Mutating an antibody Fv against a Tersicoccus PRC-barrel protein

The target, a PRC-barrel domain-containing protein from Tersicoccus (possibly just one domain of it): MSPDIRIDSLLGRTVLDEAGEKVGKIGQVYLDNENGAPTWVTVKTRGKHAFVPIGLLGHTDDGATVPFSAEVLKDSPEVDVAKDLNRGREDVLYRYYGVTREQADQRASEAGHRYVRPGADDGDSLR

The starting Fv: VH: EVQLQQSGTVLARPGASVKMSCEASGYTFTDHAIHWLKKRPGQGLEWIGTINIDKGAASYNQRFKGKAKLTAVTSTSTAYMELSSLTNEDSAVYYCTRWYPIDNGAAGFGYWGQGTTLTVSS VL: DIQMTQTTSSLSASLGDRVTISCRASQDVDNELTWYQQKPDGTVKLLIYYASNLYSGVPSRFSGSGSGTDYSLTISNLEQEDVANYFCQQDDESPLTFGGGTKLEIK

Modelled complex:
């Protein structure tokens, strides 16, 4: 059983692509307005904040991983990090990555990734 | 202890191909990517590329696309690099390396092979 | 590609000296800067990551500093075991690139 991952520990975490190349660092974590669960991360690269569904992240000792090449991340749709991520923008991003939200969430669940919020009770987990 | 053991010195002719190896021990081979570097005398290191051992996916420095091919065999814990169409510019010492993990991910190349010397003679 | 420049290729100093080795990037690398030590026998050690953090087990007489495009490695109280080649590396932008190195000798 994988250990719980604190959401605040994601900030600044190294992101590796499918080949093991560093492609950036996690800049921001987006949370669902209703249940507080993490939904998206941004990967900070020079000149861009790329959005990735949190369900697609893997985690290793070397960093967080994405299941695609650095080029996929570089070419991802531009979204203004200063604005709320609306359903239309989310749909564009999910289509780009070739997954539904449900598929990404299932992948994370099968890998055993559980995220806990900073400042919440230590026993809380995100299902 | 983590060790990366590289294959021995190679002498080759222009136009030939060479395949060199990097045998890993002391850790779970599929858990960490292997990176390859080139060192020519009087110059800095150049990053050639990396391979994810578990998936076999490779990423290359654009300068080495078509020159280098990275593969791995998990049953023998060995990564390979093949260099093709050799020229004098390929004469160098080649290193395999692995990232060193820290609390917030990887922090650089912490484990290095001893290097493989390739000499391409005209 | 980001060019990493170490203008001093060799440096000679005395035991107990304080030396500073410079590394300049052709563009801001956002402190994604690593320092390595390669001993004469060929072994390589990580010294500094993220421009200024010591890797575990590295003596405190090593320190890293800088930001933006200009970075430095400082070795205080130089010891015989510090005879090595010192080189920097950025990983802010692919491809990873390295400085040419600075060979440190003790007279």
């Amino acid at each position: 059983m994988s250990p719980d991952i604190r959401i605040d520990s994601l900030l600044g975490r190294t992101v590796l692509d499918e080949a093991g190349e560093k492609v950036g660092k996690i800049g921001q974590v987006y949370l669902d307005n209703e249940n507080g669960a993490p939904t998206w991360v941004t990967v900070k690269t020079r000149g861009k904040h790329a959005f990735v569904p949190i369900g697609l992240l893997g985690h290793t000792d070397d960093g967080a991983t994405v299941p695609f090449s650095a080029e996929v991340l570089k070419d991802s749709p531009e979204v203004d990090v200063a604005k709320d991520l609306n359903r239309g923008r989310e749909d564009v991003l999910y289509r780009y990555y070739g997954v539904t939200r449900e598929q990404a969430d299932q992948r994370a669940s099968e890998a055993g990734h559980r995220y806990v919020r900073p400042g919440a009770d230590d026993g809380d987990s995100l299902r | 202890e983590v060790q990366l053991q590289q294959s021995g010195t190679v002498l080759a002719r222009p136009g030939a191909s060479v395949k060199m190896s990097c045998e890993a021990s002391g850790y779970t081979f599929t858990d960490h990517a292997i990176h390859w570097l080139k060192k020519r005398p009087g110059q800095g290191l150049e990053w050639i590329g990396t391979i994810n051992i578990d998936k076999g996916a490779a990423s290359y420095n654009q300068r080495f696309k078509g020159k280098a091919k990275l593969t791995a065999v998990t049953s023998t814990s060995t990564a390979y690099m093949e260099l093709s169409s050799l020229t004098n510019e390929d004469s160098a010492v080649y290193y395999c390396t692995r990232w060193y993990p820290i609390d917030n991910g990887a922090a650089g190349f912490g484990y290095w092979g001893q290097g493989t010397t390739l000499t391409v003679s005209s | 590609d980001i060019q990493m420049t170490q203008t001093t290729s060799s440096l000679s100093a005395s035991l107990g000296d304080r030396v500073t080795i410079s590394c300049r990037a052709s563009q801001d690398v956002d402190n994604e800067l690593t320092w390595y030590q390669q001993k004469p026998d060929g072994t390589v050690k990580l010294l500094i990551y993220y421009a200024s953090n010591l890797y575990s087990g590295v003596p405190s007489r090593f320190s890293g500093s800088g930001s933006g495009t200009d970075y430095s490695l400082t070795i205080s109280n130089l010891e015989q075991e510090d005879v090595a080649n010192y080189f920097c590396q950025q990983d802010d932008e692919s491809p990873l690139t390295f400085g040419g190195g600075t060979k440190l000798e003790i007279k």

The site runs along target residues G12 to K25 and takes in K44 to R46 and T60 to G63. Heavy-chain CDR-H2 meets the target's E18 to E21 loop, CDR-H3 reaches T14 and D62, and acidic light-chain residues face K22, K25 and K44. Numbering is sequential along each chain. All structures and binding effects here are computed, not measured, so they may be mistaken. The parent is the best design at each point.

The first variant combines heavy-chain N52->V, N104->W and A106->N. In the parent, N52 hydrogen-bonds to the backbone of target E18 and A19, N104 to that of G12 and T14, and A106 to that of D62. The prediction is a much worse binder. No reliable pose emerges, so lost polar contacts and added bulk are only suspects.

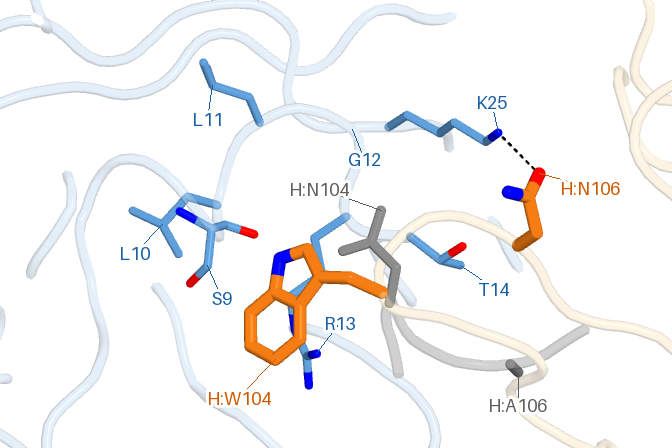
Heavy-chain N104->W and A106->N near target G12, R13 and T14, with old side chains gray, new ones orange and target residues blue. In every panel, a dashed line is a polar contact in that particular model; the text counts only contacts that most of the models share.

Next come heavy-chain W99->F and light-chain E93->W. W99 only grazes target G20, K22 and D62, and E93 grazes R46. In this variant, the modelled interaction is greatly weakened. The complex cannot be placed with confidence, and such faint original contacts don't explain why.

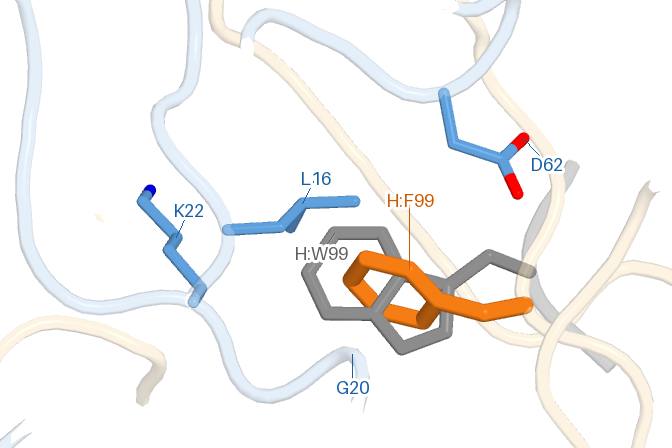
Heavy-chain W99->F, overlaid on the parent's pose, near target G20, K22 and D62.

Heavy-chain G105->N is tried with light-chain D92->E and E93->W. G105 brushes target T14 and D61 to G63, while both acids brush R46. In silico, this should leave affinity about the same, and the parent stays. N105 rests on target G12 and W93 on R46, but heavy-chain N104 and A106 lose their hydrogen bonds to the target backbone. Gains and losses may cancel.

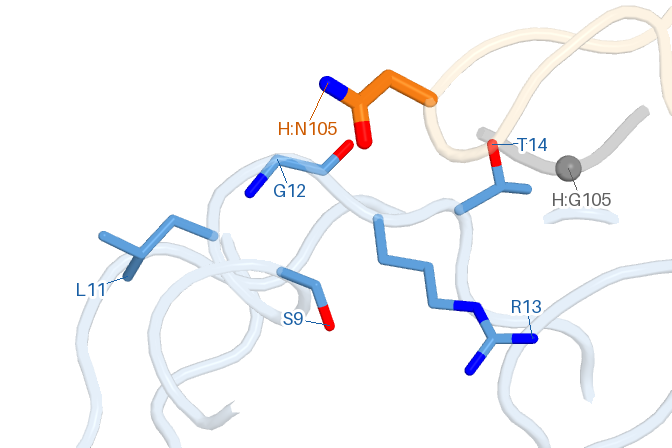
Heavy-chain G105->N near target G12, R13 and T14, with the parent overlaid on the new pose.

Heavy-chain I51->T, N52->E and A106->E follow. I51 hardly reaches target A19, N52 holds the E18 and A19 backbone, and A106 lies against D62. The result is a far poorer predicted binder, with no dependable pose. Putting glutamates beside target E18 and D62 plausibly causes repulsion.

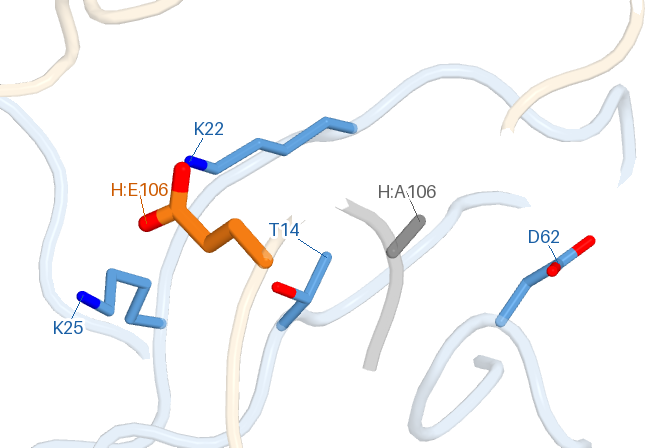
Heavy-chain A106->E, overlaid on the parent's pose, near target T14, K22 and D62.

Another variant takes heavy-chain G105->N and A106->P with light-chain D91->N. G105 has only glancing contacts, A106 bonds backbone to backbone with target D62, and D91 forms a salt bridge with K22. The modelled interaction is strengthened, and this becomes the parent.

Now N105 packs against target R13 and hydrogen-bonds to T14's side chain and backbone and to D61's backbone. P106 sits on T14, heavy-chain N104 shifts to the G63 backbone, and N91 holds K22 through its own backbone. G105->N made different contacts without these partners, so perhaps the rigid proline shapes the loop to aim the asparagine at T14.

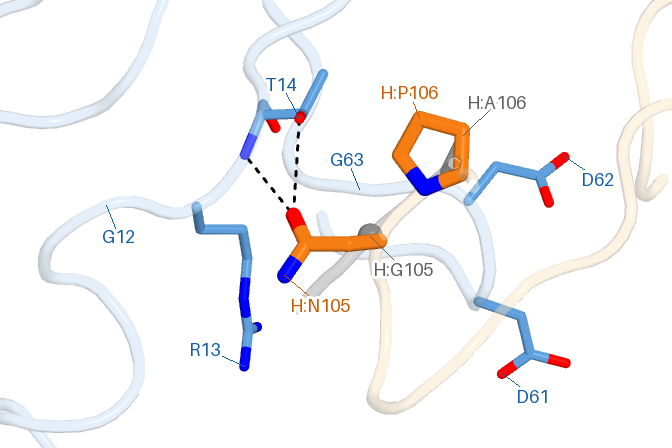
Heavy-chain G105->N and A106->P among target R13, T14, D61 and D62.

On that parent go heavy-chain I102->V and light-chain D92->E and E93->W. I102 has no lasting target contact, and both acids now pair with target R46. In silico, the set should raise affinity, and it is carried forward. The longer E92 bridges to target K22 and K25, W93 lies against R46, and V102 stays off the target. The likely benefit is a division of labor, with the acid serving the lysines and the flat indole covering the arginine.

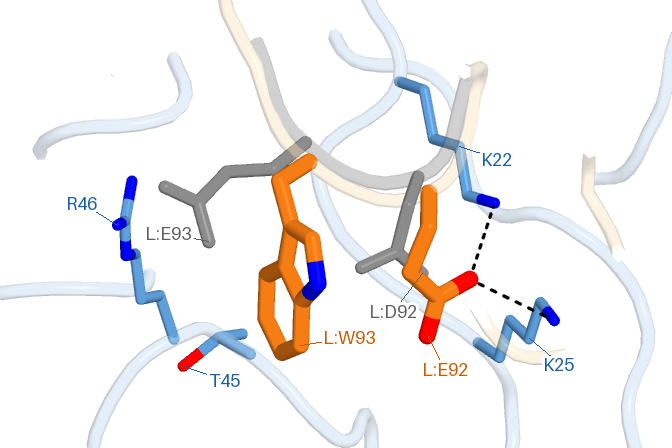
Light-chain D92->E and E93->W beside target K22, K25, T45 and R46.

Then come heavy-chain D31->S and N104->F with light-chain N53->E. D31 skims target D62, N104 touches R13 and bonds to the G63 backbone, and N53 has no stable contact. The prediction is essentially no change in binding, so the parent stands. F104 makes the same contacts as asparagine, probably because that hydrogen bond needs only the main chain. The other two positions stay peripheral.

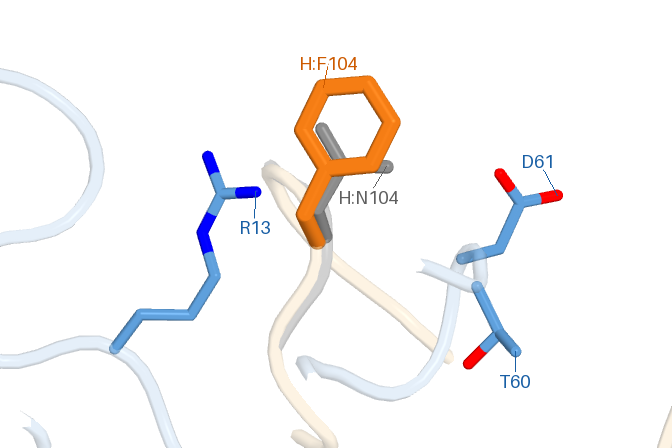
Heavy-chain N104->F near target R13, T60 and D61.

Heavy-chain N105->D is combined with light-chain Q27->L and S94->Y. N105 ties together target R13, T14 and D61, Q27 just reaches R46, and S94 hydrogen-bonds to E21. Here the computed interaction is much weaker. D105 keeps the hydrogen bonds but loses the R13 packing and brings negative charge near D61 and D62. Y94 packs on E21 and K22 but gives up the bond to E21. Either could be responsible.

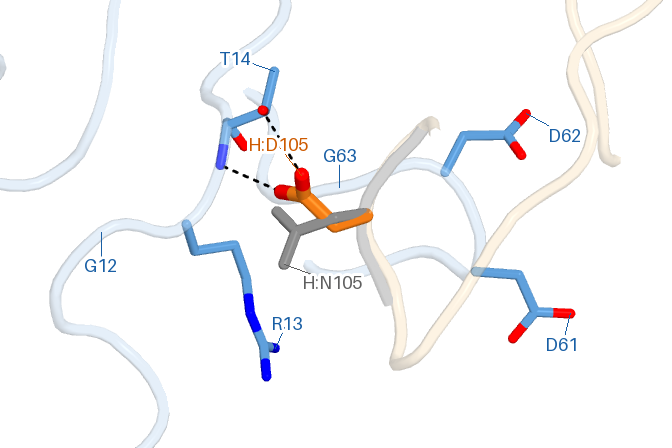
Heavy-chain N105->D near target R13, T14, D61 and D62.

The next set is heavy-chain T50->I, W99->L and P106->H. T50 rests on target A19 to E21, W99 on D62 and P106 on T14. In silico, these should lower affinity. I50 and L99 keep their packing partners, but H106 loses steady contact and heavy-chain N104 lets go of G63, bonding to S9 and R13 instead. Without proline, the loop may settle less well.

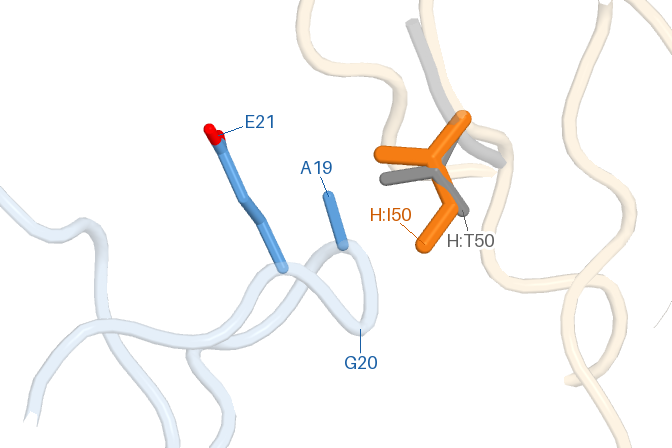
Heavy-chain T50->I against target A19, G20 and E21.

Heavy-chain A57->K and P101->I are tested with light-chain W93->E. A57 lies on target E18 and A19, P101 on D61 and W93 on R46. This gives a much worse predicted binder. K57 and E93 do form salt bridges, with E18 and R46 respectively, but I101 moves to D62, heavy-chain N105 loses its D61 bond and light-chain E92 loses K22. Exposed charge pairs apparently don't repay that disruption.

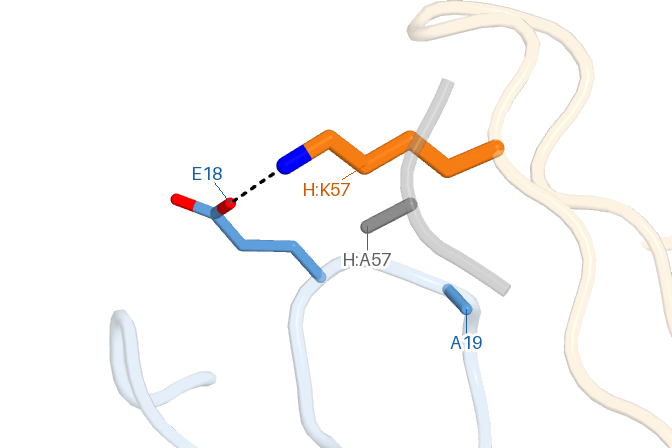
Heavy-chain A57->K beside target E18 and A19.

Heavy-chain W99->F returns, this time with light-chain L96->A. W99 leans on target D62, and L96 makes no consistent target contact. The modelled interaction is stronger, making this the new parent. F99 still meets D62 and A96 remains off the target. Elsewhere, heavy-chain T50 and N104 gain hydrogen bonds to the A19 and T60 backbones, and light-chain W93 extends to T45. Smaller side chains may let the loops seat better. W99->F and E93->W fared badly together in the starting Fv, so context seems to matter.

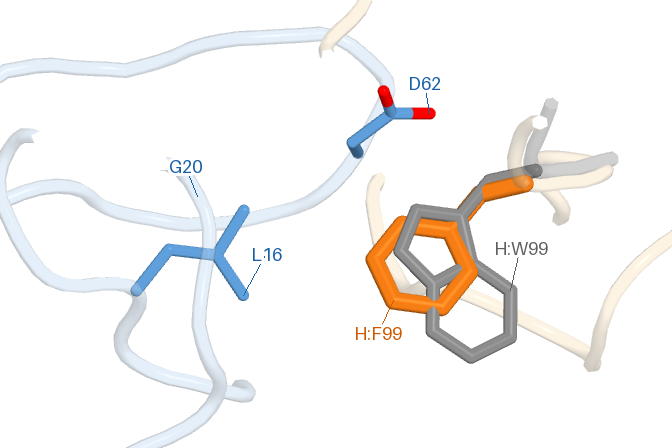
Heavy-chain W99->F near target L16, G20 and D62.

Now take heavy-chain F99->E with light-chain N91->D and W93->V. F99 contacts target D62, N91 bonds to K22, and W93 covers T45 and R46. In silico, affinity should fall sharply. There is no trustworthy pose, but an acid beside D62 and the loss of the broad indole are reasonable suspects.

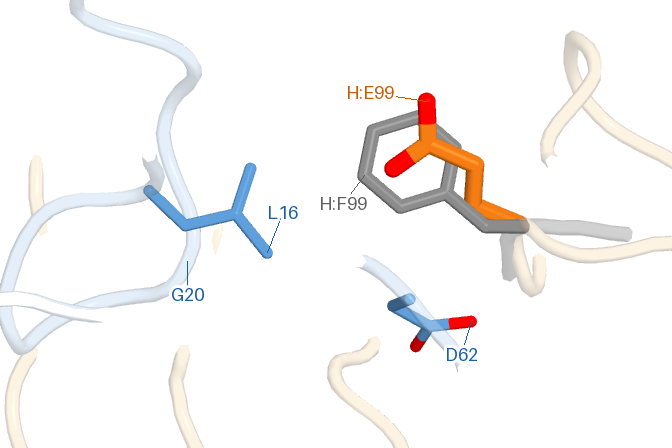
Heavy-chain F99->E, overlaid on the parent's pose, near target L16, G20 and D62.

Heavy-chain I51->P, F99->V and N105->S go in together. I51 grazes target A19, F99 rests on D62, and N105 links R13, T14 and D61. The prediction is a far weaker binder, again without a convincing pose. Serine may be too short to replace asparagine, valine may leave a gap, and proline could distort CDR-H2.

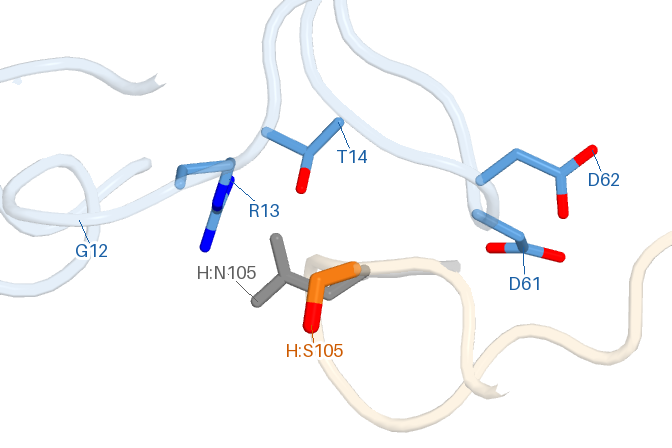
Heavy-chain N105->S, overlaid on the parent's pose, near target R13, T14 and D61.

Heavy-chain S59->N is paired with P106->L. S59 hydrogen-bonds to and packs against target E21, and P106 sits on T14. The computed interaction is greatly weakened. N59 adds target D17 and A19, and L106 adds K22 and D62, yet heavy-chain T50 loses G20, and light-chain W93 and S94 lose packing on T45 and E21. The larger side chains may be nudging their neighbors out of place.

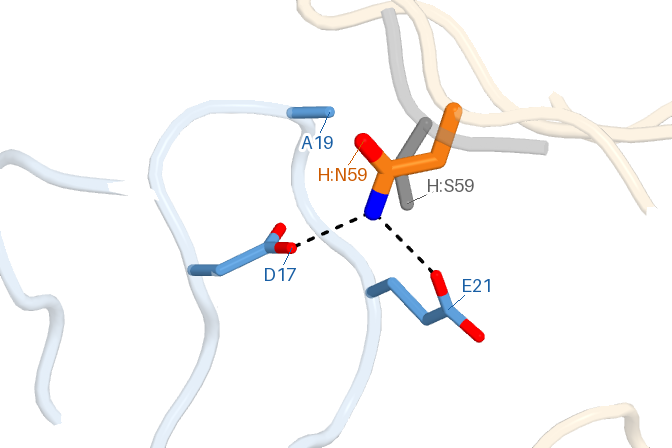
Heavy-chain S59->N near target D17, A19 and E21.

The best design overall carries heavy-chain W99->F, I102->V, G105->N and A106->P, plus light-chain D91->N, D92->E, E93->W and L96->A. It is predicted to bind far better than the start, with a confidently modelled interface.

Its sequence: VH: EVQLQQSGTVLARPGASVKMSCEASGYTFTDHAIHWLKKRPGQGLEWIGTINIDKGAASYNQRFKGKAKLTAVTSTSTAYMELSSLTNEDSAVYYCTRFYPVDNNPAGFGYWGQGTTLTVSS VL: DIQMTQTTSSLSASLGDRVTISCRASQDVDNELTWYQQKPDGTVKLLIYYASNLYSGVPSRFSGSGSGTDYSLTISNLEQEDVANYFCQQNEWSPATFGGGTKLEIK

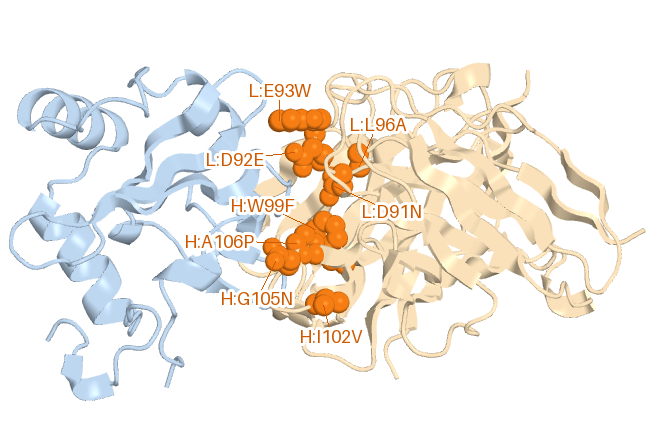
The whole final complex, with the target pale blue, the binder pale orange and side chains that differ from the start as orange spheres.

So what does this target want? Bearing in mind that no mutation was tested alone, the predictions favor a neutral asparagine at heavy-chain 105 bonding to target T14, prolines at 101 and 106, and phenylalanine at 99 against D62. Heavy-chain 104 appears more forgiving. Around the target's E18 to E21 loop, they favor compact residues: heavy-chain T50, N52, A57 and S59, and light-chain S94. Target K22 and K25 suit the light-chain acids D30, E32 and E92, alongside a neutral N91, while T45 and R46 suit tryptophan at light-chain 93.

The predictions argue against new acids near target E18, D61 or D62, extra bulk around E21, and trading the CDR-H3 prolines or that tryptophan for additional contacts.